Researcher: What is the target, and where is its site?

Modeller: It is a bacterial DUF4325 domain-containing protein, possibly just one domain of it. The site is mostly helical, and the binder is a nanobody. The structures and outcomes here are computed, so they are plausible but untested.

Researcher: The target sequence is: MKTIKLIHFGKNLVSRPIAKQVFLAAEVNKFEVMFDCKGVEFMSSSFADELFAKGKDRFGKKFKITNLNNQPLLVEIIKQSFITRDKFTVV

The starting nanobody, numbered sequentially rather than by an antibody scheme, is: QVQLVESGGGLVQAGGSLRLSCTASGYSGIFDTMAWYRQAPGKERELVAAIFNNGRTIYADSVKGRFTISRDNTKNTVSLQMDSLKPEDTAVYYCNADRYNGRTDREYTFWGQGTQVTVSS

The predicted pose of the binder on its target:
Amino acid sequence: MKTIKLIHFGKNLVSRPIAKQVFLAAEVNKFEVMFDCKGVEFMSSSFADELFAKGKDRFGKKFKITNLNNQPLLVEIIKQSFITRDKFTVV
Amino acid sequence: QVQLVESGGGLVQAGGSLRLSCTASGYSGIFDTMAWYRQAPGKERELVAAIFNNGRTIYADSVKGRFTISRDNTKNTVSLQMDSLKPEDTAVYYCNADRYNGRTDREYTFWGQGTQVTVSS
């Protein structure tokens, strides 16, 4: 499983265009990837939606997200991105 | 109204080369992302290559070393140089372009109608 180190895209991951770059890097691996959050300091809801929520919508839960220890804000933003989309699809 | 028009497809023998081109009309700015996808009969459309406005590129493993994506922002054109073609490269190739409005966070995505590439044995 290929690892994509999010720190290579920045410490503060805030824009959809940057999220799209990460998305396409995962897409060429059919989303069978591990997103490594080590060193990432901040992530916006827009970034998490573009990468993780849209990734789950299109490819399912094929990917993993790692190195979230002691990063509760990142965990919450990522969890919220999945919850928001599940609400729309469940209804 | 934005339109993407592909050209350069055709029939070629295995081992040959083709250059695809895609020009955007109806938009004078710079797209955040331009890309080539392909779809073979009975298969899902797959990403072949992408190029970003900062020059970074992404390639599918199946085409690395054989295909080269490039863009010319002055003509709003993206190209795909395809070398060492194989029969499994046979597909309809689609041009794709994205831009984001930074103020509204809105995505604008455009697709071409596709160009056929056929690689014979």

The first trial mutates threonine 33 to serine, in CDR1. Which version binds more tightly?

Modeller: The serine variant, by prediction, and it becomes the working design. Threonine grazes the target's Lys20 and Leu24, serine only Lys20. Losing a methyl group may ease a tight fit.

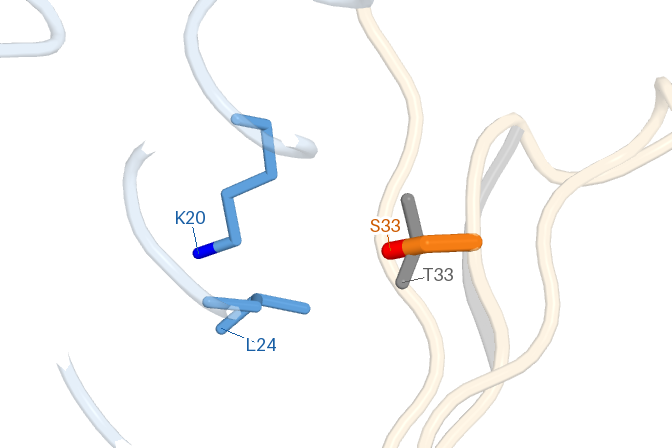
Threonine 33 to serine near target Lys20 and Leu24, with the old side chain gray, the new orange and target residues blue. Each close-up shows one of several predicted models, with close polar atoms joined by dashes; the description keeps to bonds found in a majority of the models.

Researcher: Next door is aspartate 32 to tyrosine. Stronger, weaker or unchanged?

Modeller: Weaker in the model, so aspartate stays. It packs against target Pro17. Tyrosine adds a hydrogen bond to that residue's backbone and reaches Lys20, but binder Arg56, Asp61 and Tyr100 each lose a contact, which may outweigh the gain.

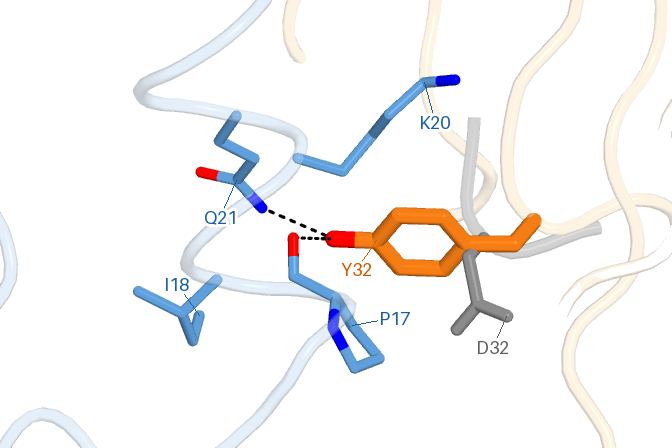
Aspartate 32 to tyrosine, with target Pro17, Ile18, Lys20 and Gln21.

Researcher: Does tyrosine 100 to leucine, in CDR3, improve binding?

Modeller: No, predicted binding declines sharply. Both residues lie against the target's Arg16, Pro17 and Lys20, but only tyrosine contacts Glu50, a hydrogen bond included. Binder Asp105 also loses its bond to target Ser46. Hydrophobic bulk alone seems insufficient.

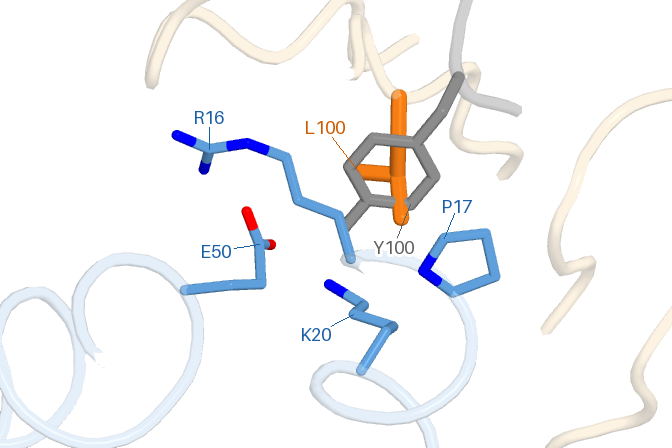
Tyrosine 100 to leucine, with target Arg16, Pro17, Lys20 and Glu50.

Researcher: Does serine 33 to isoleucine outperform the working design?

Modeller: No, it is predicted to underperform badly. Isoleucine presses on target Lys20 and Leu24, where serine only brushes Lys20, and binder Asp61 loses its salt bridge to target Lys2. Serine beats threonine too, suggesting there is little room here.

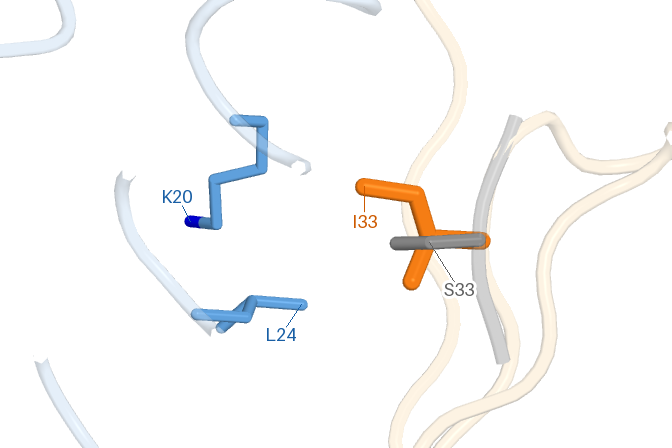
Serine 33 to isoleucine, with target Lys20 and Leu24.

Researcher: Asparagine 53 to aspartate, in CDR2: good idea or bad?

Modeller: Good; computed affinity rises, and the mutation is kept. Asparagine has no stable contact and aspartate merely skims target Gln21, so the contacts leave the gain unexplained.

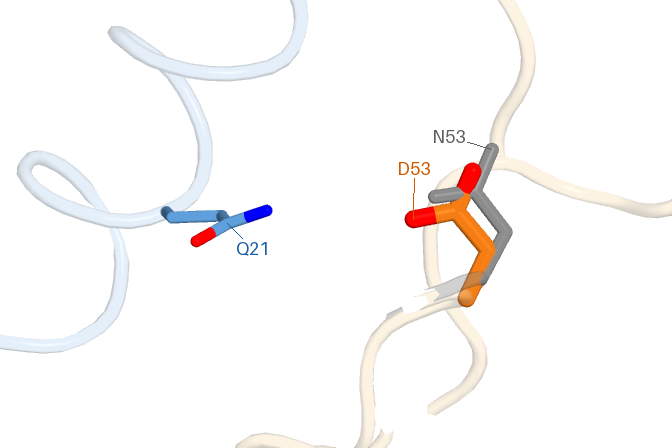
Asparagine 53 to aspartate, with target Gln21.

Researcher: How well does it bind after aspartate 32 to phenylalanine, serine 33 to leucine and tyrosine 100 to aspartate?

Modeller: Far less well, the model predicts, and it cannot place the nanobody reliably. Leucine may crowd position 33, and aspartate replaces a ring with negative charge near target Glu50, but no single mutation can be blamed.

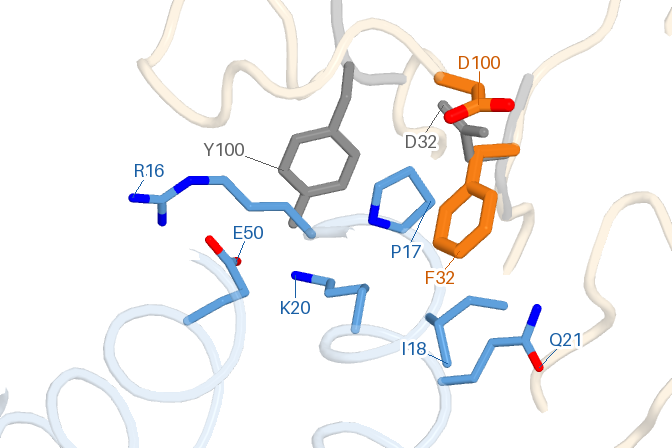
Tyrosine 100 to aspartate and aspartate 32 to phenylalanine, overlaid on the earlier pose near target Arg16, Pro17, Lys20 and Glu50.

Researcher: Which binds more tightly, tyrosine 100 to tryptophan or the working design?

Modeller: The working design, by a wide predicted margin. Tryptophan keeps the target's Arg16 and Pro17 but loses Lys20 and Glu50, and binder Asp105 again lets go of Ser46. Tyrosine's particular shape and hydroxyl probably matter, since leucine loses Glu50 as well.

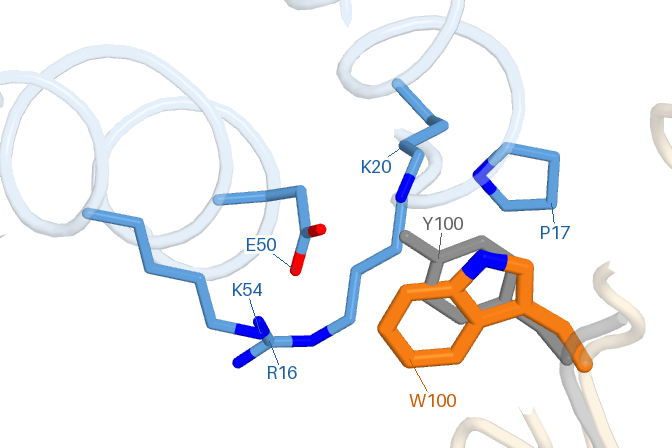
Tyrosine 100 to tryptophan, with target Arg16, Pro17, Lys20, Glu50 and Lys54.

Researcher: Take aspartate 32 to serine, tyrosine 59 to asparagine in CDR2, and aspartate 105 to threonine in CDR3. Stronger, weaker or unchanged?

Modeller: Much weaker, as modelled. Ser32 leaves target Pro17, while position 59 still grazes Val28. Neutral Thr105 gives up the salt bridge to Arg16 and the hydrogen bond to Ser46, and binder Tyr100 loses Lys20 and Glu50. A loosened CDR3 is plausible, though the trial cannot separate the mutations.

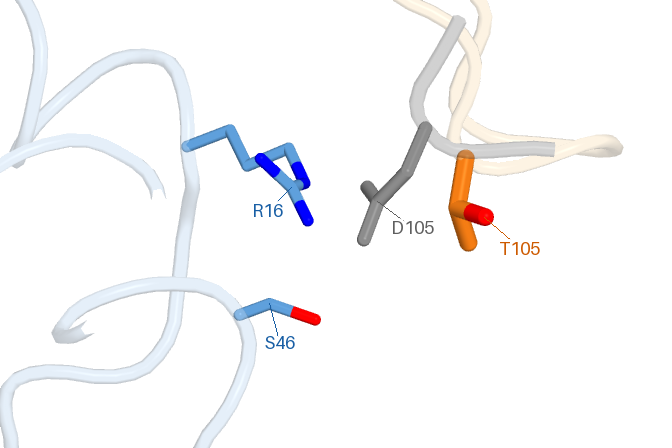
Aspartate 105 to threonine, with target Arg16 and Ser46.

Researcher: Does binding improve with isoleucine 58 to phenylalanine in CDR2, plus threonine 104 to tyrosine and glutamate 107 to tryptophan in CDR3?

Modeller: Yes, predicted binding improves, and all three are carried forward. Glu107 forms salt bridges with the target's Lys20 and Lys54 but sits near the like-charged Glu50. Tryptophan instead covers Arg16, Pro17, Lys20 and Glu50, and hydrogen-bonds to Glu50. Phe58 keeps Leu24 and Ala25, trading Val28 for Gln21. Position 104 has no lasting contact either way.

Binder Phe52 also shifts from target Leu24 toward Pro17 and Lys20, while binder Ala50 picks up Leu24. For now, the credit belongs to the set.

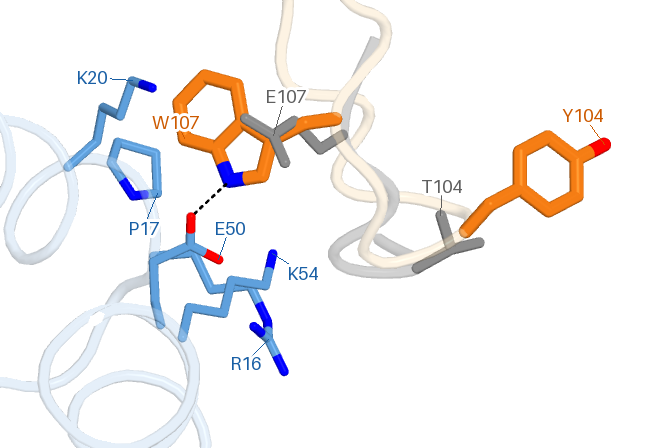
Glutamate 107 to tryptophan and threonine 104 to tyrosine, with target Arg16, Pro17, Lys20, Glu50 and Lys54.

Researcher: Does combining aspartate 32 to asparagine, phenylalanine 52 to aspartate and tyrosine 59 to phenylalanine outperform the working design?

Modeller: No, it falls far short in the prediction, with no dependable bound arrangement. Asp32 and Tyr59 are peripheral, whereas Phe52 in CDR2 rests on target Pro17, Lys20 and Gln21. Swapping that ring for a small charged group is the likeliest cause, though unproven.

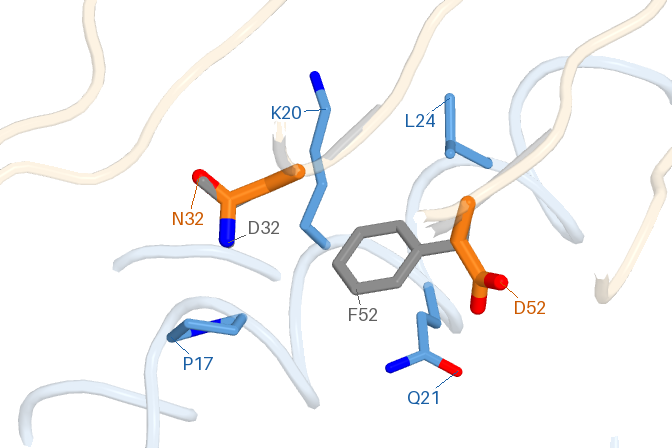
Phenylalanine 52 to aspartate and aspartate 32 to asparagine, overlaid on the earlier pose near target Pro17, Lys20, Gln21 and Leu24.

Researcher: Arginine 56 to glycine in CDR2, phenylalanine 58 to isoleucine and tryptophan 107 to glutamate: good idea or bad?

Modeller: Bad; predicted binding drops steeply. Glycine loses arginine's contact with target Phe9 and its hydrogen bond to Gln21. Ile58 exchanges Gln21 for Val28. Glu107 packs only against Arg16 and sits near Glu50 without regaining its salt bridges. Any of these could contribute.

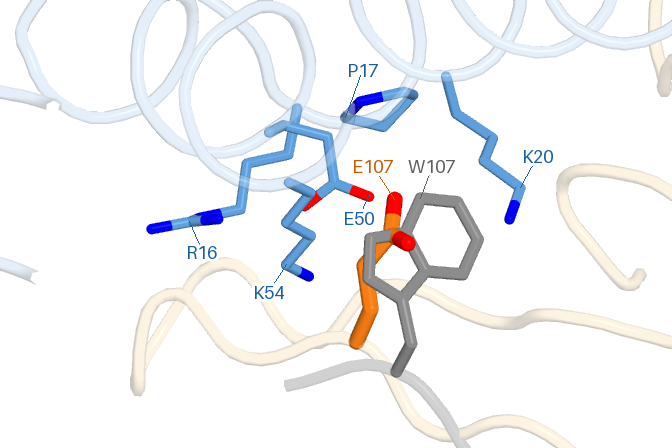
Tryptophan 107 to glutamate, with target Arg16, Pro17, Lys20, Glu50 and Lys54.

Researcher: How does it bind after phenylalanine 58 to isoleucine, aspartate 105 to glutamate and tryptophan 107 to glutamine?

Modeller: Much less well, by prediction. Glu105 keeps the salt bridge to target Arg16 and bonds to Ser46, but Gln107 only skims Lys20, Glu50 and Lys54. Ile58 again leaves Gln21, and binder Phe52 loses Pro17 and Lys20. Glutamine is neutral, so avoiding repulsion seems insufficient with both rings gone.

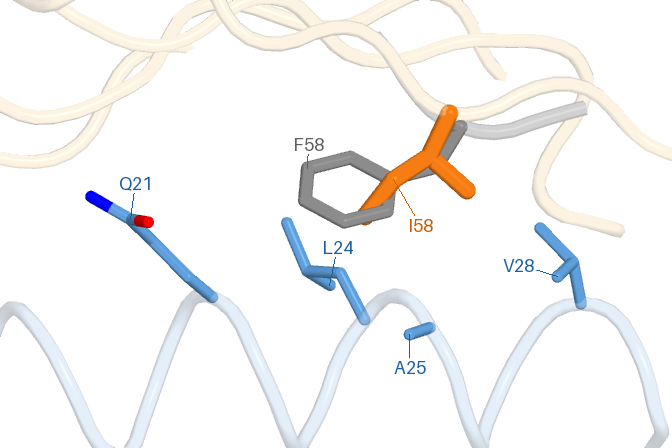
Phenylalanine 58 to isoleucine, with target Gln21, Leu24, Ala25 and Val28.

Researcher: Compare the working design with alanine 50 to isoleucine, asparagine 54 to glycine and phenylalanine 58 to tyrosine, all in CDR2. Which binds more tightly?

Modeller: The working design is predicted to win by far, and the variant's placement is uncertain. Ala50 and Phe58 both sit against target Leu24, so larger groups may crowd it. Glycine also removes Asn54's hydrogen bond to target Gln21. These effects cannot be told apart.

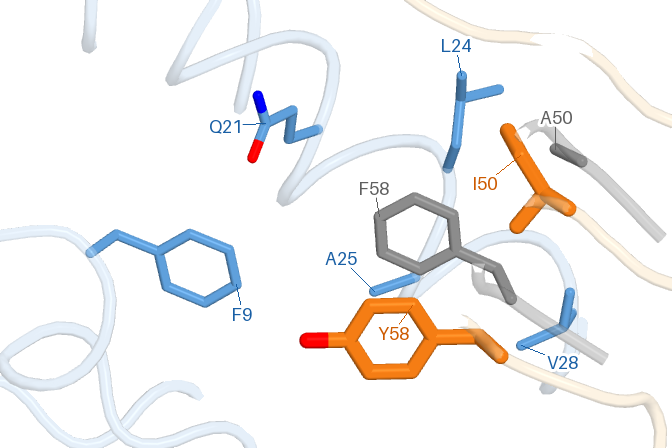
Phenylalanine 58 to tyrosine and alanine 50 to isoleucine, with target Phe9, Gln21, Leu24, Ala25 and Val28.

Researcher: And aspartate 105 to glutamate alone: stronger, weaker or unchanged?

Modeller: No predicted change, so aspartate stays. The longer acid only brushes target Arg16 and Ser46, losing the salt bridge at no evident cost. That bridge seems dispensable in this design, and the earlier drop involving this mutation probably comes from positions 58 and 107.

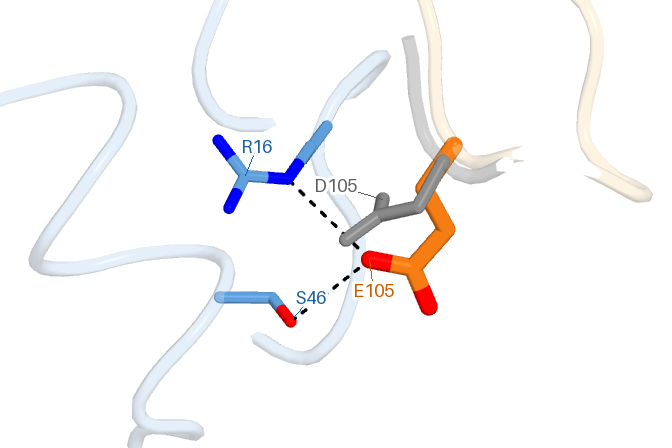
Aspartate 105 to glutamate, with target Arg16 and Ser46.

Researcher: Does tryptophan 107 to glutamate, by itself, improve binding?

Modeller: No, computed binding declines sharply, and no trustworthy complex emerges. This isolates Trp107 as important to the working design. Glutamate probably forfeits the broad packing over target Arg16, Pro17 and Lys20, and puts negative charge beside Glu50 in place of a hydrogen-bond donor.

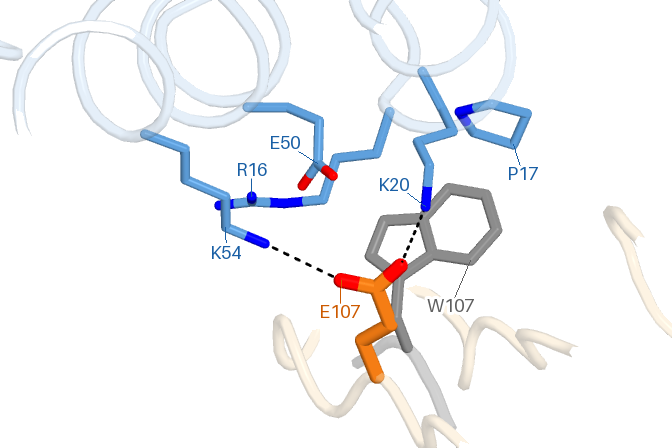
Tryptophan 107 to glutamate, with target Arg16, Pro17, Lys20, Glu50 and Lys54.

Researcher: Does aspartate 32 to tyrosine outperform the present working design?

Modeller: No, predicted performance is on par, so it is not adopted. Aspartate now hardly reaches target Pro17. Tyrosine packs against Pro17, Lys20 and Gln21, hydrogen-bonding to Gln21 and the Pro17 backbone. However, binder Asn54 loses its own bond to Gln21, so gains and losses may cancel. The same mutation hurts in the earlier design, so context appears to matter.

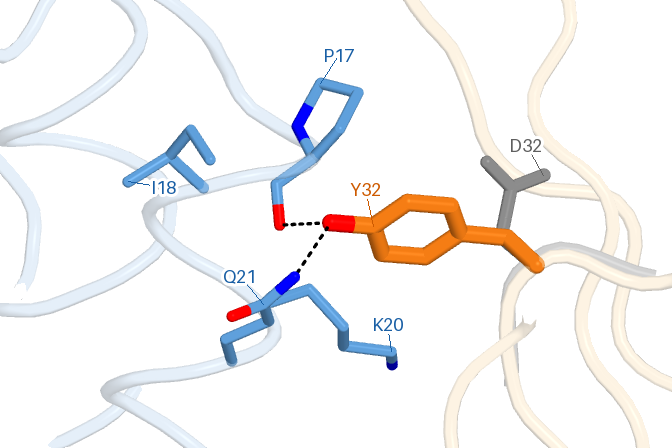
Aspartate 32 to tyrosine, with target Pro17, Ile18, Lys20 and Gln21.

Researcher: Tyrosine 59 to tryptophan: good idea or bad?

Modeller: Neither; modelled binding holds steady, and tyrosine stays. Both rings just graze target Val28, so the extra surface seems to go unused.

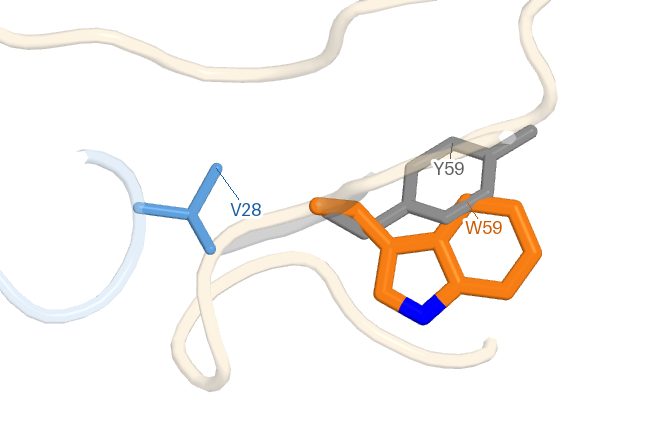
Tyrosine 59 to tryptophan, with target Val28.

Researcher: Which design is best overall?

Modeller: The one carrying threonine 33 to serine, asparagine 53 to aspartate, isoleucine 58 to phenylalanine, threonine 104 to tyrosine and glutamate 107 to tryptophan. It is predicted to bind far better than the start, with a confidently modelled interface.

Its sequence is: QVQLVESGGGLVQAGGSLRLSCTASGYSGIFDSMAWYRQAPGKERELVAAIFDNGRTFYADSVKGRFTISRDNTKNTVSLQMDSLKPEDTAVYYCNADRYNGRYDRWYTFWGQGTQVTVSS

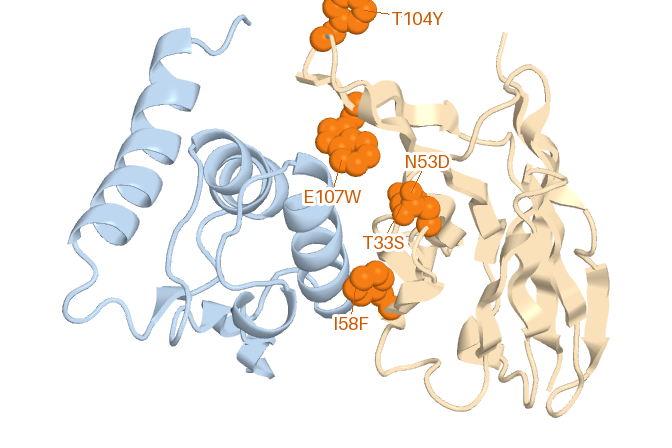
The final complex, with the target pale blue, the binder pale orange and side chains that differ from the start as orange spheres.

Researcher: What does this target want from a binder?

Modeller: The predictions favor aromatic cover over its Arg16, Pro17 and Lys20. Binder Trp107 supplies that and a hydrogen bond to target Glu50. Tyrosine is preferred at 100, although it finally packs only against Arg16 and Pro17. Phe52, Phe58 and the small Ala50 cover the helix from target Pro17 to Ala25, with Asn54 and Arg56 bonding to Gln21, though these positions are only varied in combinations.

Binder Asp98 and Asp105 pair with target Lys20 and Arg16. In the framework, binder Tyr37 and Leu47 meet target Glu27, while Glu46 and Asp61 pair with Lys30 and Lys2.

The predictions also favor serine at binder position 33 and aspartate at 53, and show no benefit from larger rings at 32 or 59. They argue against bulk at 33, leucine or tryptophan at 100, and an acid at 107 beside the target's Glu50.